# Minibinder design against molybdopterin synthase sulfur carrier subunit

The target was the molybdopterin synthase sulfur carrier subunit from Fervidicoccus.

Target sequence: MGADALKIRIRAFGLVKDLTGWDEKEEEVEDDLSVGELMRRIEFYYMRGARSEGLIVLVNGKRAPENQALKEGDEVAIIPPPSGG

Starting binder: MEEEIKEKVEEIVEEYYEELRELAEKVAEIQLSGEEPHVPMEPFLKIYRLVKKYFPDASKEERREAKDLIEDYFFEILEEVKEELKQ

Co-folded model of the target and the binder:
Amino acid sequence: MGADALKIRIRAFGLVKDLTGWDEKEEEVEDDLSVGELMRRIEFYYMRGARSEGLIVLVNGKRAPENQALKEGDEVAIIPPPSGG
Amino acid sequence: MEEEIKEKVEEIVEEYYEELRELAEKVAEIQLSGEEPHVPMEPFLKIYRLVKKYFPDASKEERREAKDLIEDYFFEILEEVKEELKQ
């Protein structure tokens, strides 16, 4: 029934949490969705052109390249850049 | 090759316009109401499934291109629906 979809867990921190309205959410996504594609989707739905540069994305606690494919059960943490820069 | 993907995407969007529009209506209602905190991922899964159906032998890169193009059309439909709902 969801053989072409993955369940992942997304954790939002700081500004990202403020914009999304949640701090943790399970989502069903495409089974070949990349980190970069997920982030563009999150930016579109929740951030609407707000500053997305410098967001730190961790997959299971490790930084992941944009083209890394997500896997069933992955935990994706989206962390805003440090203020003060 | 890119022209072939574009032409096929246009055919898919025309054929599935009503379904895409229904999904856009759901998203638009959520975005304009402000009452629901989540935004559904259903449109993206639908688009992905359309790409797999109509581009079964394409490379990952070709399928991603097709998916991006259909998503662009979906966003255009979404804006159109949002304008209609503001009346």

Nothing was measured in the lab: all structures and all effects on binding described here are a model's predictions.

Step 1. The swaps V39I and Y48A ranked worse than the starting design, which remained the incumbent, or best design so far. Binder V39, in a loop, had rested against target Y45 and Y46. Binder Y48, on helix 2, had covered target E30, D31 and D32 and hydrogen-bonded to D31. The variant could not be placed reliably, possibly because alanine offers neither the ring nor the hydroxyl.

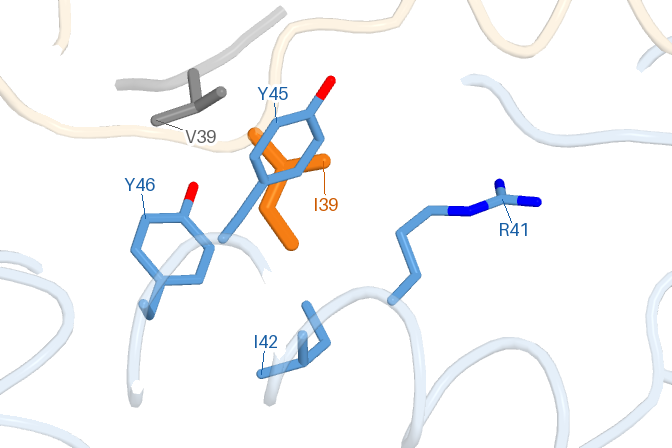
V39I beside target R41, I42, Y45 and Y46, with the old side chain in gray, the new one in orange and target residues in blue. The close-ups each come from a single predicted structure, whose polar contacts are dashed; the discussion ignores those that don't recur across predictions.

Step 2. V39R with F75K left predicted binding about the same, and the incumbent stayed. The arginine lost valine's contacts with the target tyrosines, while the lysine on helix 3 still lay against target F44. Binder K67 lost its salt bridge to target E37. New loop contacts may have compensated: binder E36 reached target W22 and K25, and binder P40 met target Y46.

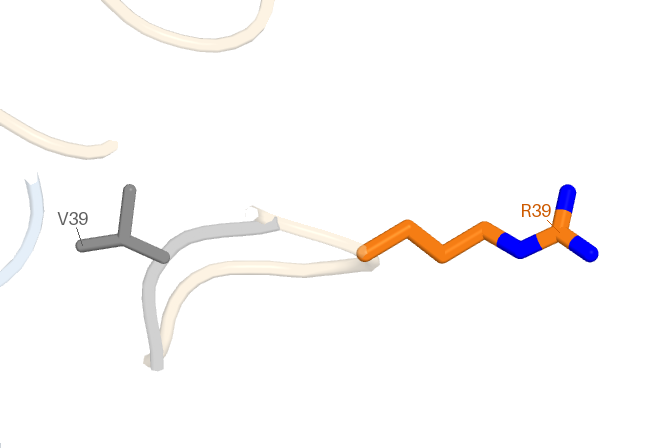
V39R in the binder's loop, with no target residue near enough to be drawn.

Step 3. D68N and K82R, both on helix 3, gave a predicted gain and became part of the incumbent. Binder D68 had sat near the like-charged target E37, whereas the neutral asparagine hydrogen-bonded to target R40. Salt bridges also appeared from binder R64 to target D32 and from binder E71 to target R40. Position 82 remained positive beside target R48, so relief of repulsion at 68 seems the likelier cause, though neither swap was tested alone.

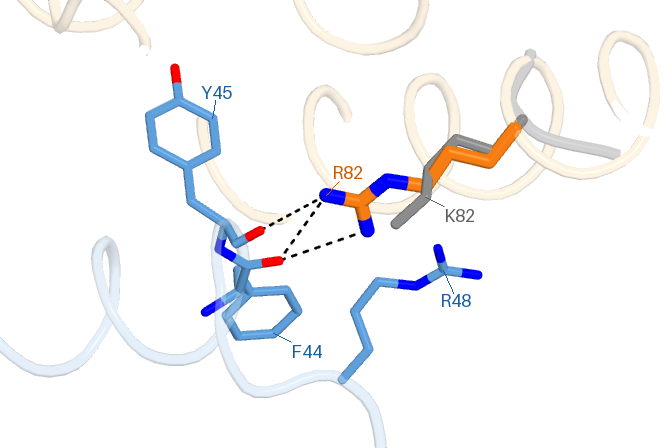
K82R with target F44, Y45 and R48.

Step 4. Together, E71W, F75V and R82E were predicted to bind far worse and were dropped. Binder E71 had formed salt bridges with target R40 and R41, which tryptophan cannot do, and binder F75 had leaned on target F44. Any benefit from placing an acid near target R48 was apparently outweighed, but the model gave no dependable complex to inspect.

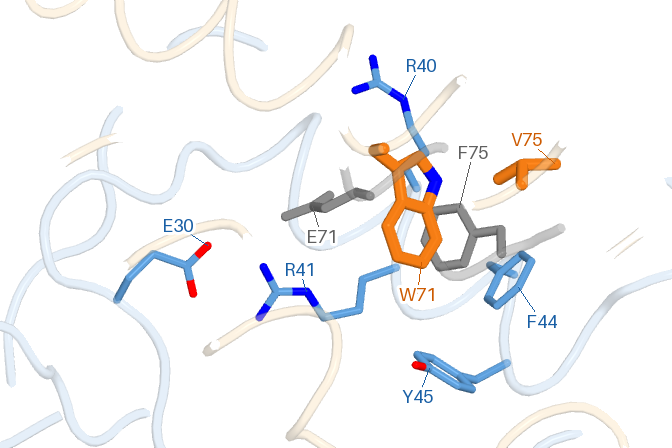
E71W and F75V with target E30, R40, R41, F44 and Y45.

Step 5. The pair E71R and D72W brought a large predicted loss and was discarded. Both binder acids had paired with target R40, and E71 with R41 as well. The variant's position was uncertain. Removing both negative charges and setting a positive one beside these arginines probably turned attraction into repulsion.

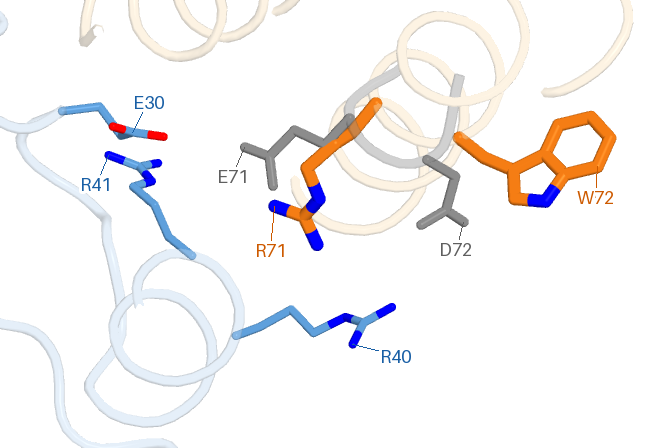
E71R and D72W near target E30, R40 and R41.

Step 6. A variant carrying V27I, P37M and K67Y ranked far worse, leaving the incumbent in place. Binder V27, on helix 1, had touched target Y45, and binder P37 had no stable partner. Binder K67 had bridged target E30 and E37 from helix 3. Losing that charge is a plausible cause, although with three swaps and no trustworthy pose it cannot be singled out.

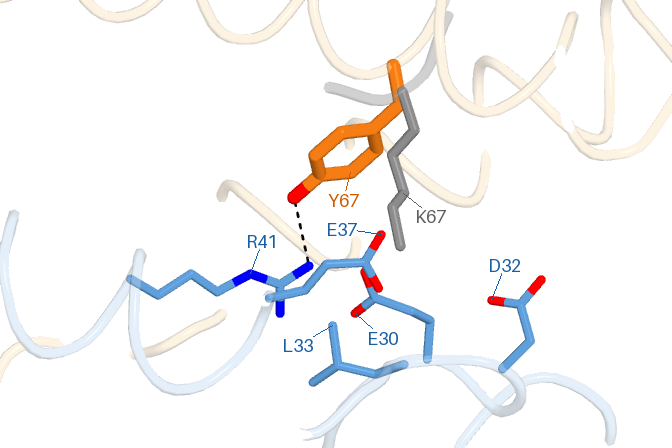
K67Y among target E30, D32, L33, E37 and R41.

Step 7. With Y48S and K60D, the design was expected to be a weaker binder and was set aside. Binder Y48 had lain against target E30 and hydrogen-bonded to D31, and serine is probably too short to do the same. Binder K60 had made no consistent contact, though an aspartate there adds negative charge against a largely acidic site. No clear binding mode emerged.

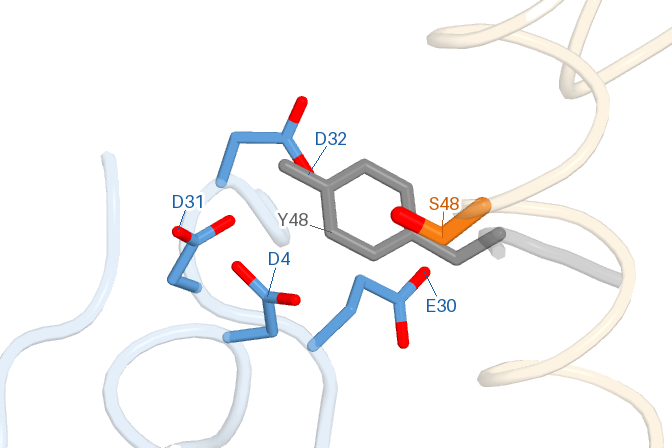
Y48S with target D4, E30, D31 and D32.

Step 8. K52Q plus E71Q produced a large predicted loss, and neither was kept. Both swaps neutralized salt-bridge partners: binder K52, on helix 2, had paired with target D4, and binder E71 with target R40 and R41. Glutamine is nearly the size of glutamate, which suggests that shape alone was not enough at 71. However, the variant could not be placed with confidence, and K52Q may share the blame.

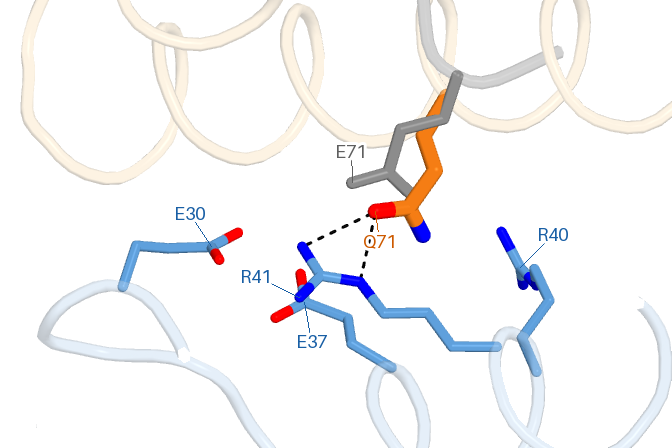
E71Q with target E30, E37, R40 and R41.

Step 9. R49L and R64K were predicted to bind worse, so the incumbent stood. Binder R49 had formed a salt bridge with target D4. Binder R64 had bridged target D32 and E37 and hydrogen-bonded to the D32 backbone. The new contacts were unresolved, but leucine has no charge and lysine is less able than arginine to hold several partners at once, so either swap could have hurt.

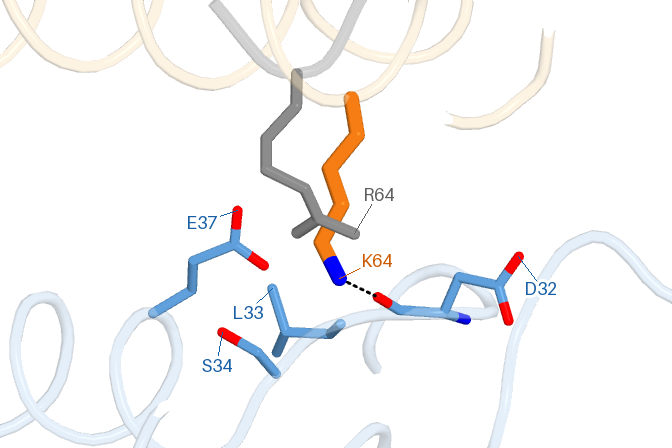
R64K beside target D32, L33, S34 and E37.

Step 10. The combination of L45A and L78R ranked far worse and went no further. Binder L45, on helix 2, had sat across target strand residues E28, V29 and E30, and binder L78, on helix 3, against target Y45. No reliable pose was found. Alanine would likely leave a gap over the strand, while arginine would bring charge into a nonpolar contact.

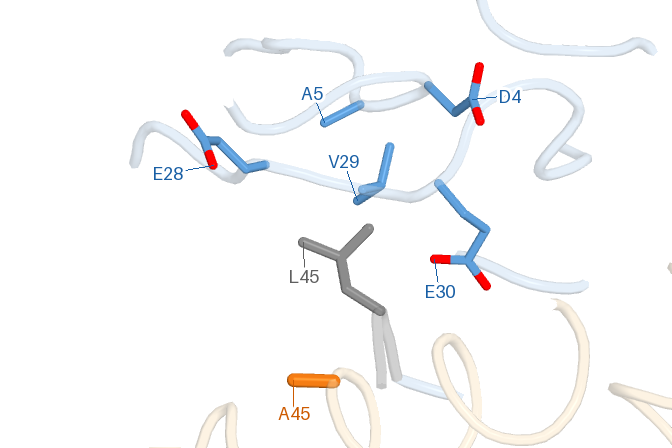
L45A with target D4, A5, E28, V29 and E30.

Step 11. F44T, L45H and N68Y led to a predicted loss and were not retained. Binder F44 had pressed against target R41 and Y45, binder L45 had covered the strand, and binder N68 had hydrogen-bonded to target R40. Making two adjacent hydrophobic residues polar may have loosened helix 2, but the placement was too uncertain to separate this from the added bulk at 68.

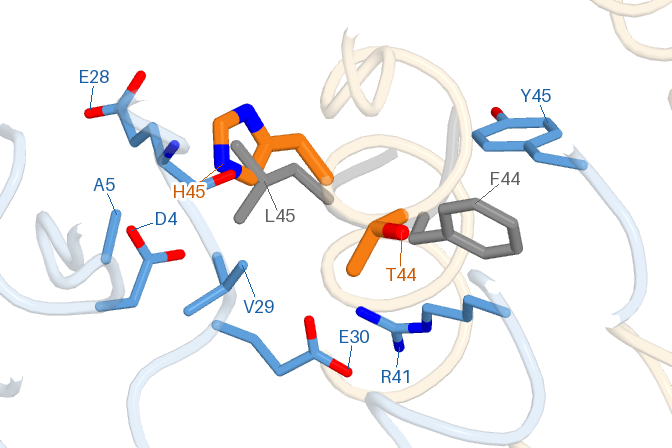
L45H and F44T with target D4, A5, E28, V29, E30, R41 and Y45.

Step 12. After L45V and E71S, the design was expected to be a much weaker binder, and the incumbent held. Valine has less reach than leucine toward target E28 to E30, and serine cannot replace the salt bridges to target R40 and R41. The model settled on no pose. Every variant so far without an acid at 71 had fared far worse, though always with other swaps present.

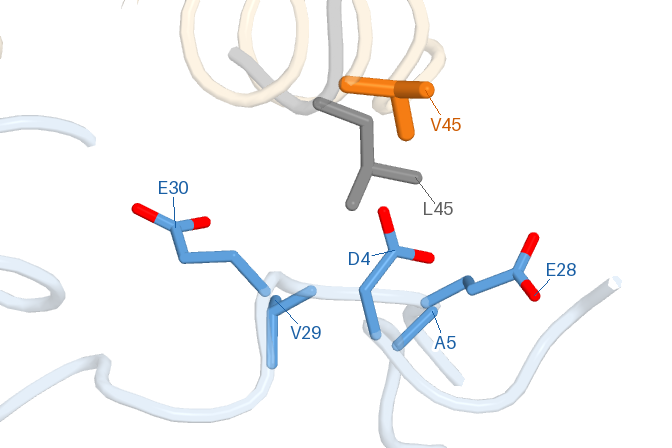
L45V near target D4, A5, E28, V29 and E30.

Step 13. E36L, V39I and F44H ranked better and made the new incumbent. Binder L36 reached target Y45, where the glutamate had lacked a regular partner. Binder V39 had touched only target Y45, but I39 contacted E27, R41, Y45 and Y46, with backbone hydrogen bonds to E27 and Y46. Binder H44 kept a ring against target R41 and Y45 and added hydrogen bonds to both. Binder P37 and H38 also gained hydrogen bonds, to target K25 and E26, although some packing along the strand was lost. A better-seated loop may explain the result, but V39I had also been part of the loss in step 1, and the credit belongs to the combination.

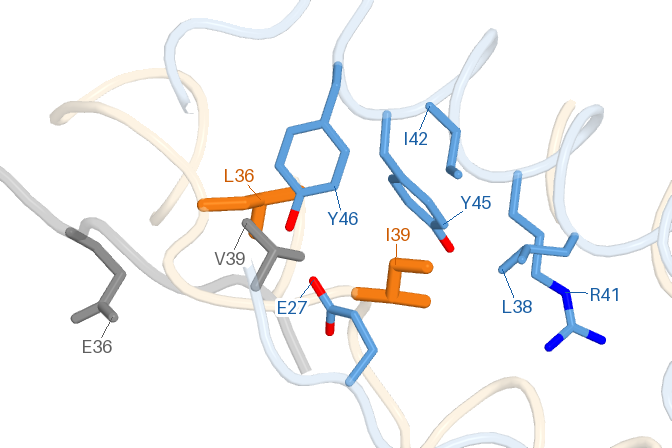
V39I and E36L with target E27, L38, R41, I42, Y45 and Y46.

Step 14. P37E with E71D was predicted to bind better, and both swaps were carried forward. Binder position 37 kept its backbone hydrogen bond to target K25. The shorter D71 retained the salt bridge to target R41, lost the one to R40 and sat near the like charge of target E30. These contacts do not explain the gain, though they fit the idea that position 71 needs an acid.

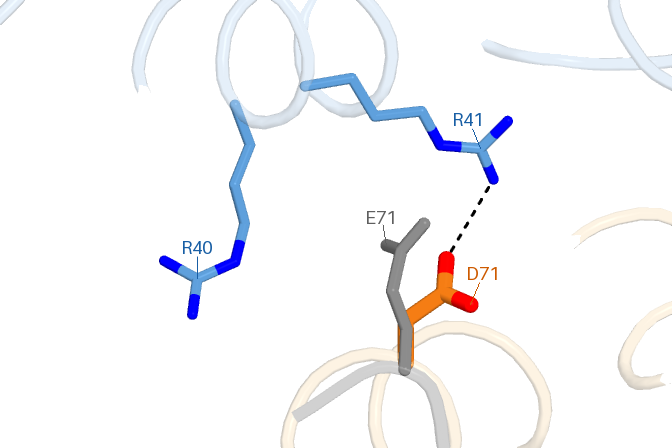
E71D with target R40 and R41.

Step 15. P40T and K67R yielded a predicted gain and joined the incumbent. Binder R67 kept lysine's salt bridges to target E30 and E37 and added a hydrogen bond to the D32 backbone, as arginine's extra donors allow. Binder T40 only grazed target K25, E27 and Y45, where proline had packed against Y45. The loop gave up several contacts, but on helix 1 binder V27 met target Y45, and binder Q31 hydrogen-bonded to the backbone of target F44 and Y45. Either the arginine or this rearrangement could have helped.

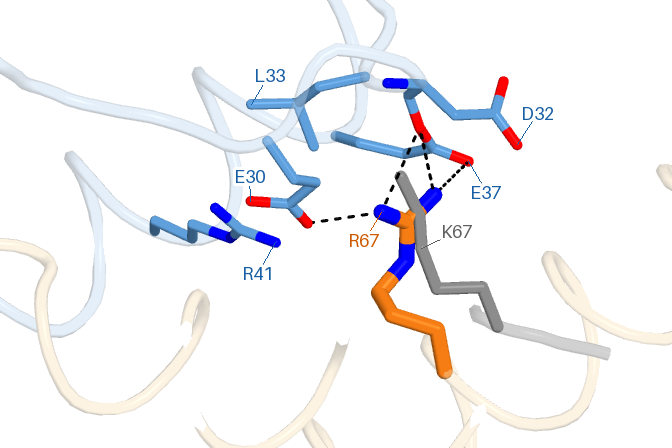
K67R among target E30, D32, L33, E37 and R41.

Step 16. L23K and F74Y ranked about level with the incumbent and were not adopted. Binder position 23 made no lasting target contact as either residue. Binder Y74 merely brushed target Y45, against which F74 had rested. Binder M41 gained contacts with target E27 and I42, while binder Q31 lost its bond to target F44, so the changes may have cancelled out.

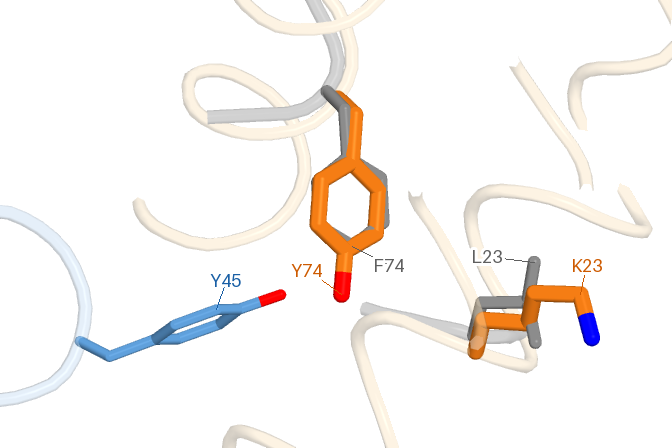
F74Y and L23K with target Y45.

Step 17. The set L36T, I39V and P43G was predicted to bind far worse and was rejected. Binder L36 had packed against target T20 and Y46, whereas threonine hydrogen-bonded to the T20 backbone. Binder V39 kept the same partners as isoleucine, and G43 lost proline's light touch on target Y45. Contacts from binder M41 to target V29 and binder L78 to target Y45 also disappeared. These changes seem modest for so large a loss. Reduced hydrophobic bulk and a flexible glycine in helix 2 may have contributed.

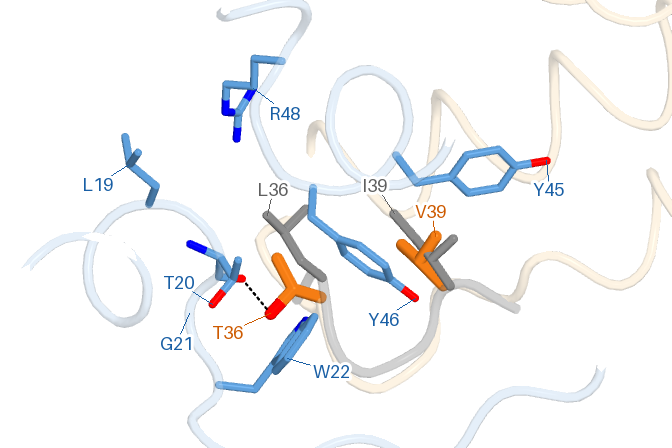
I39V and L36T with target L19, T20, G21, W22, Y45, Y46 and R48.

Step 18. R64L with D72E gave a predicted loss, and the incumbent was unchanged. Binder E72 preserved aspartate's salt bridge to target R40. Binder L64, however, hardly reached target E37, where arginine had bridged both D32 and E37, and binder K60 and R67 also lost contacts with target D32. As in step 9, giving up the arginine at this acidic patch is a plausible cause.

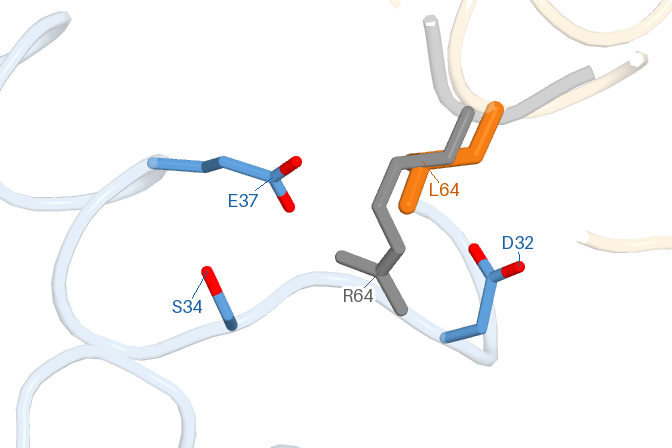
R64L beside target D32, S34 and E37.

The best design overall was the incumbent from step 15, which ranked far better than the start and had a confidently predicted interface. It carried E36L, P37E, V39I, P40T, F44H, K67R, D68N, E71D and K82R.

Final binder: MEEEIKEKVEEIVEEYYEELRELAEKVAEIQLSGELEHITMEPHLKIYRLVKKYFPDASKEERREARNLIDDYFFEILEEVREELKQ

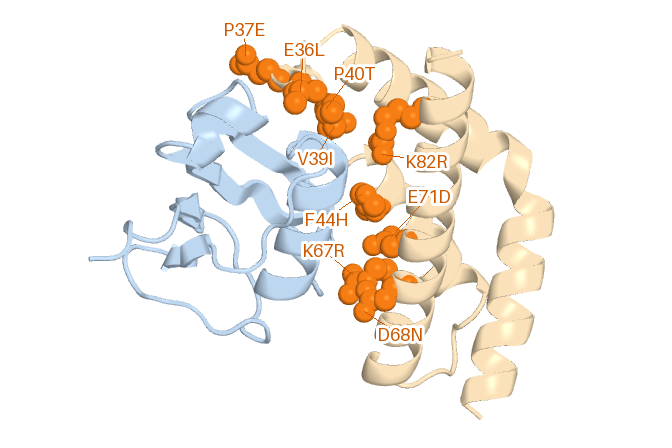
The whole final complex, with the target in pale blue, the binder in pale orange and side chains that differ from the start as orange spheres.

The predictions favor a binder that surrounds target Y45 and Y46 with hydrophobic and aromatic side chains. In the final design, these were leucine at 36, isoleucine at 39 and methionine at 41 in the loop, supported by V27, F74, F75 and L78 on the helices. Histidine at binder position 44 supplied both a ring and a hydrogen bond to target Y45. Along target E28 to D32, the predictions favor a full-length leucine at binder position 45 and a tyrosine at 48.

They also favor matching the target's charges along binder helix 3: arginines at 64 and 67 for target E30, D32 and E37, a neutral polar residue at 68, and acids at 71 and 72 for target R41 and R40. The changes to avoid are removing the acid at 71, shortening 45 or 48, replacing R64, removing the positive charge at 67 or opposite target D4, and trimming 36 and 39 together with a glycine at 43. Because every step combined swaps, each single-position preference remains an inference.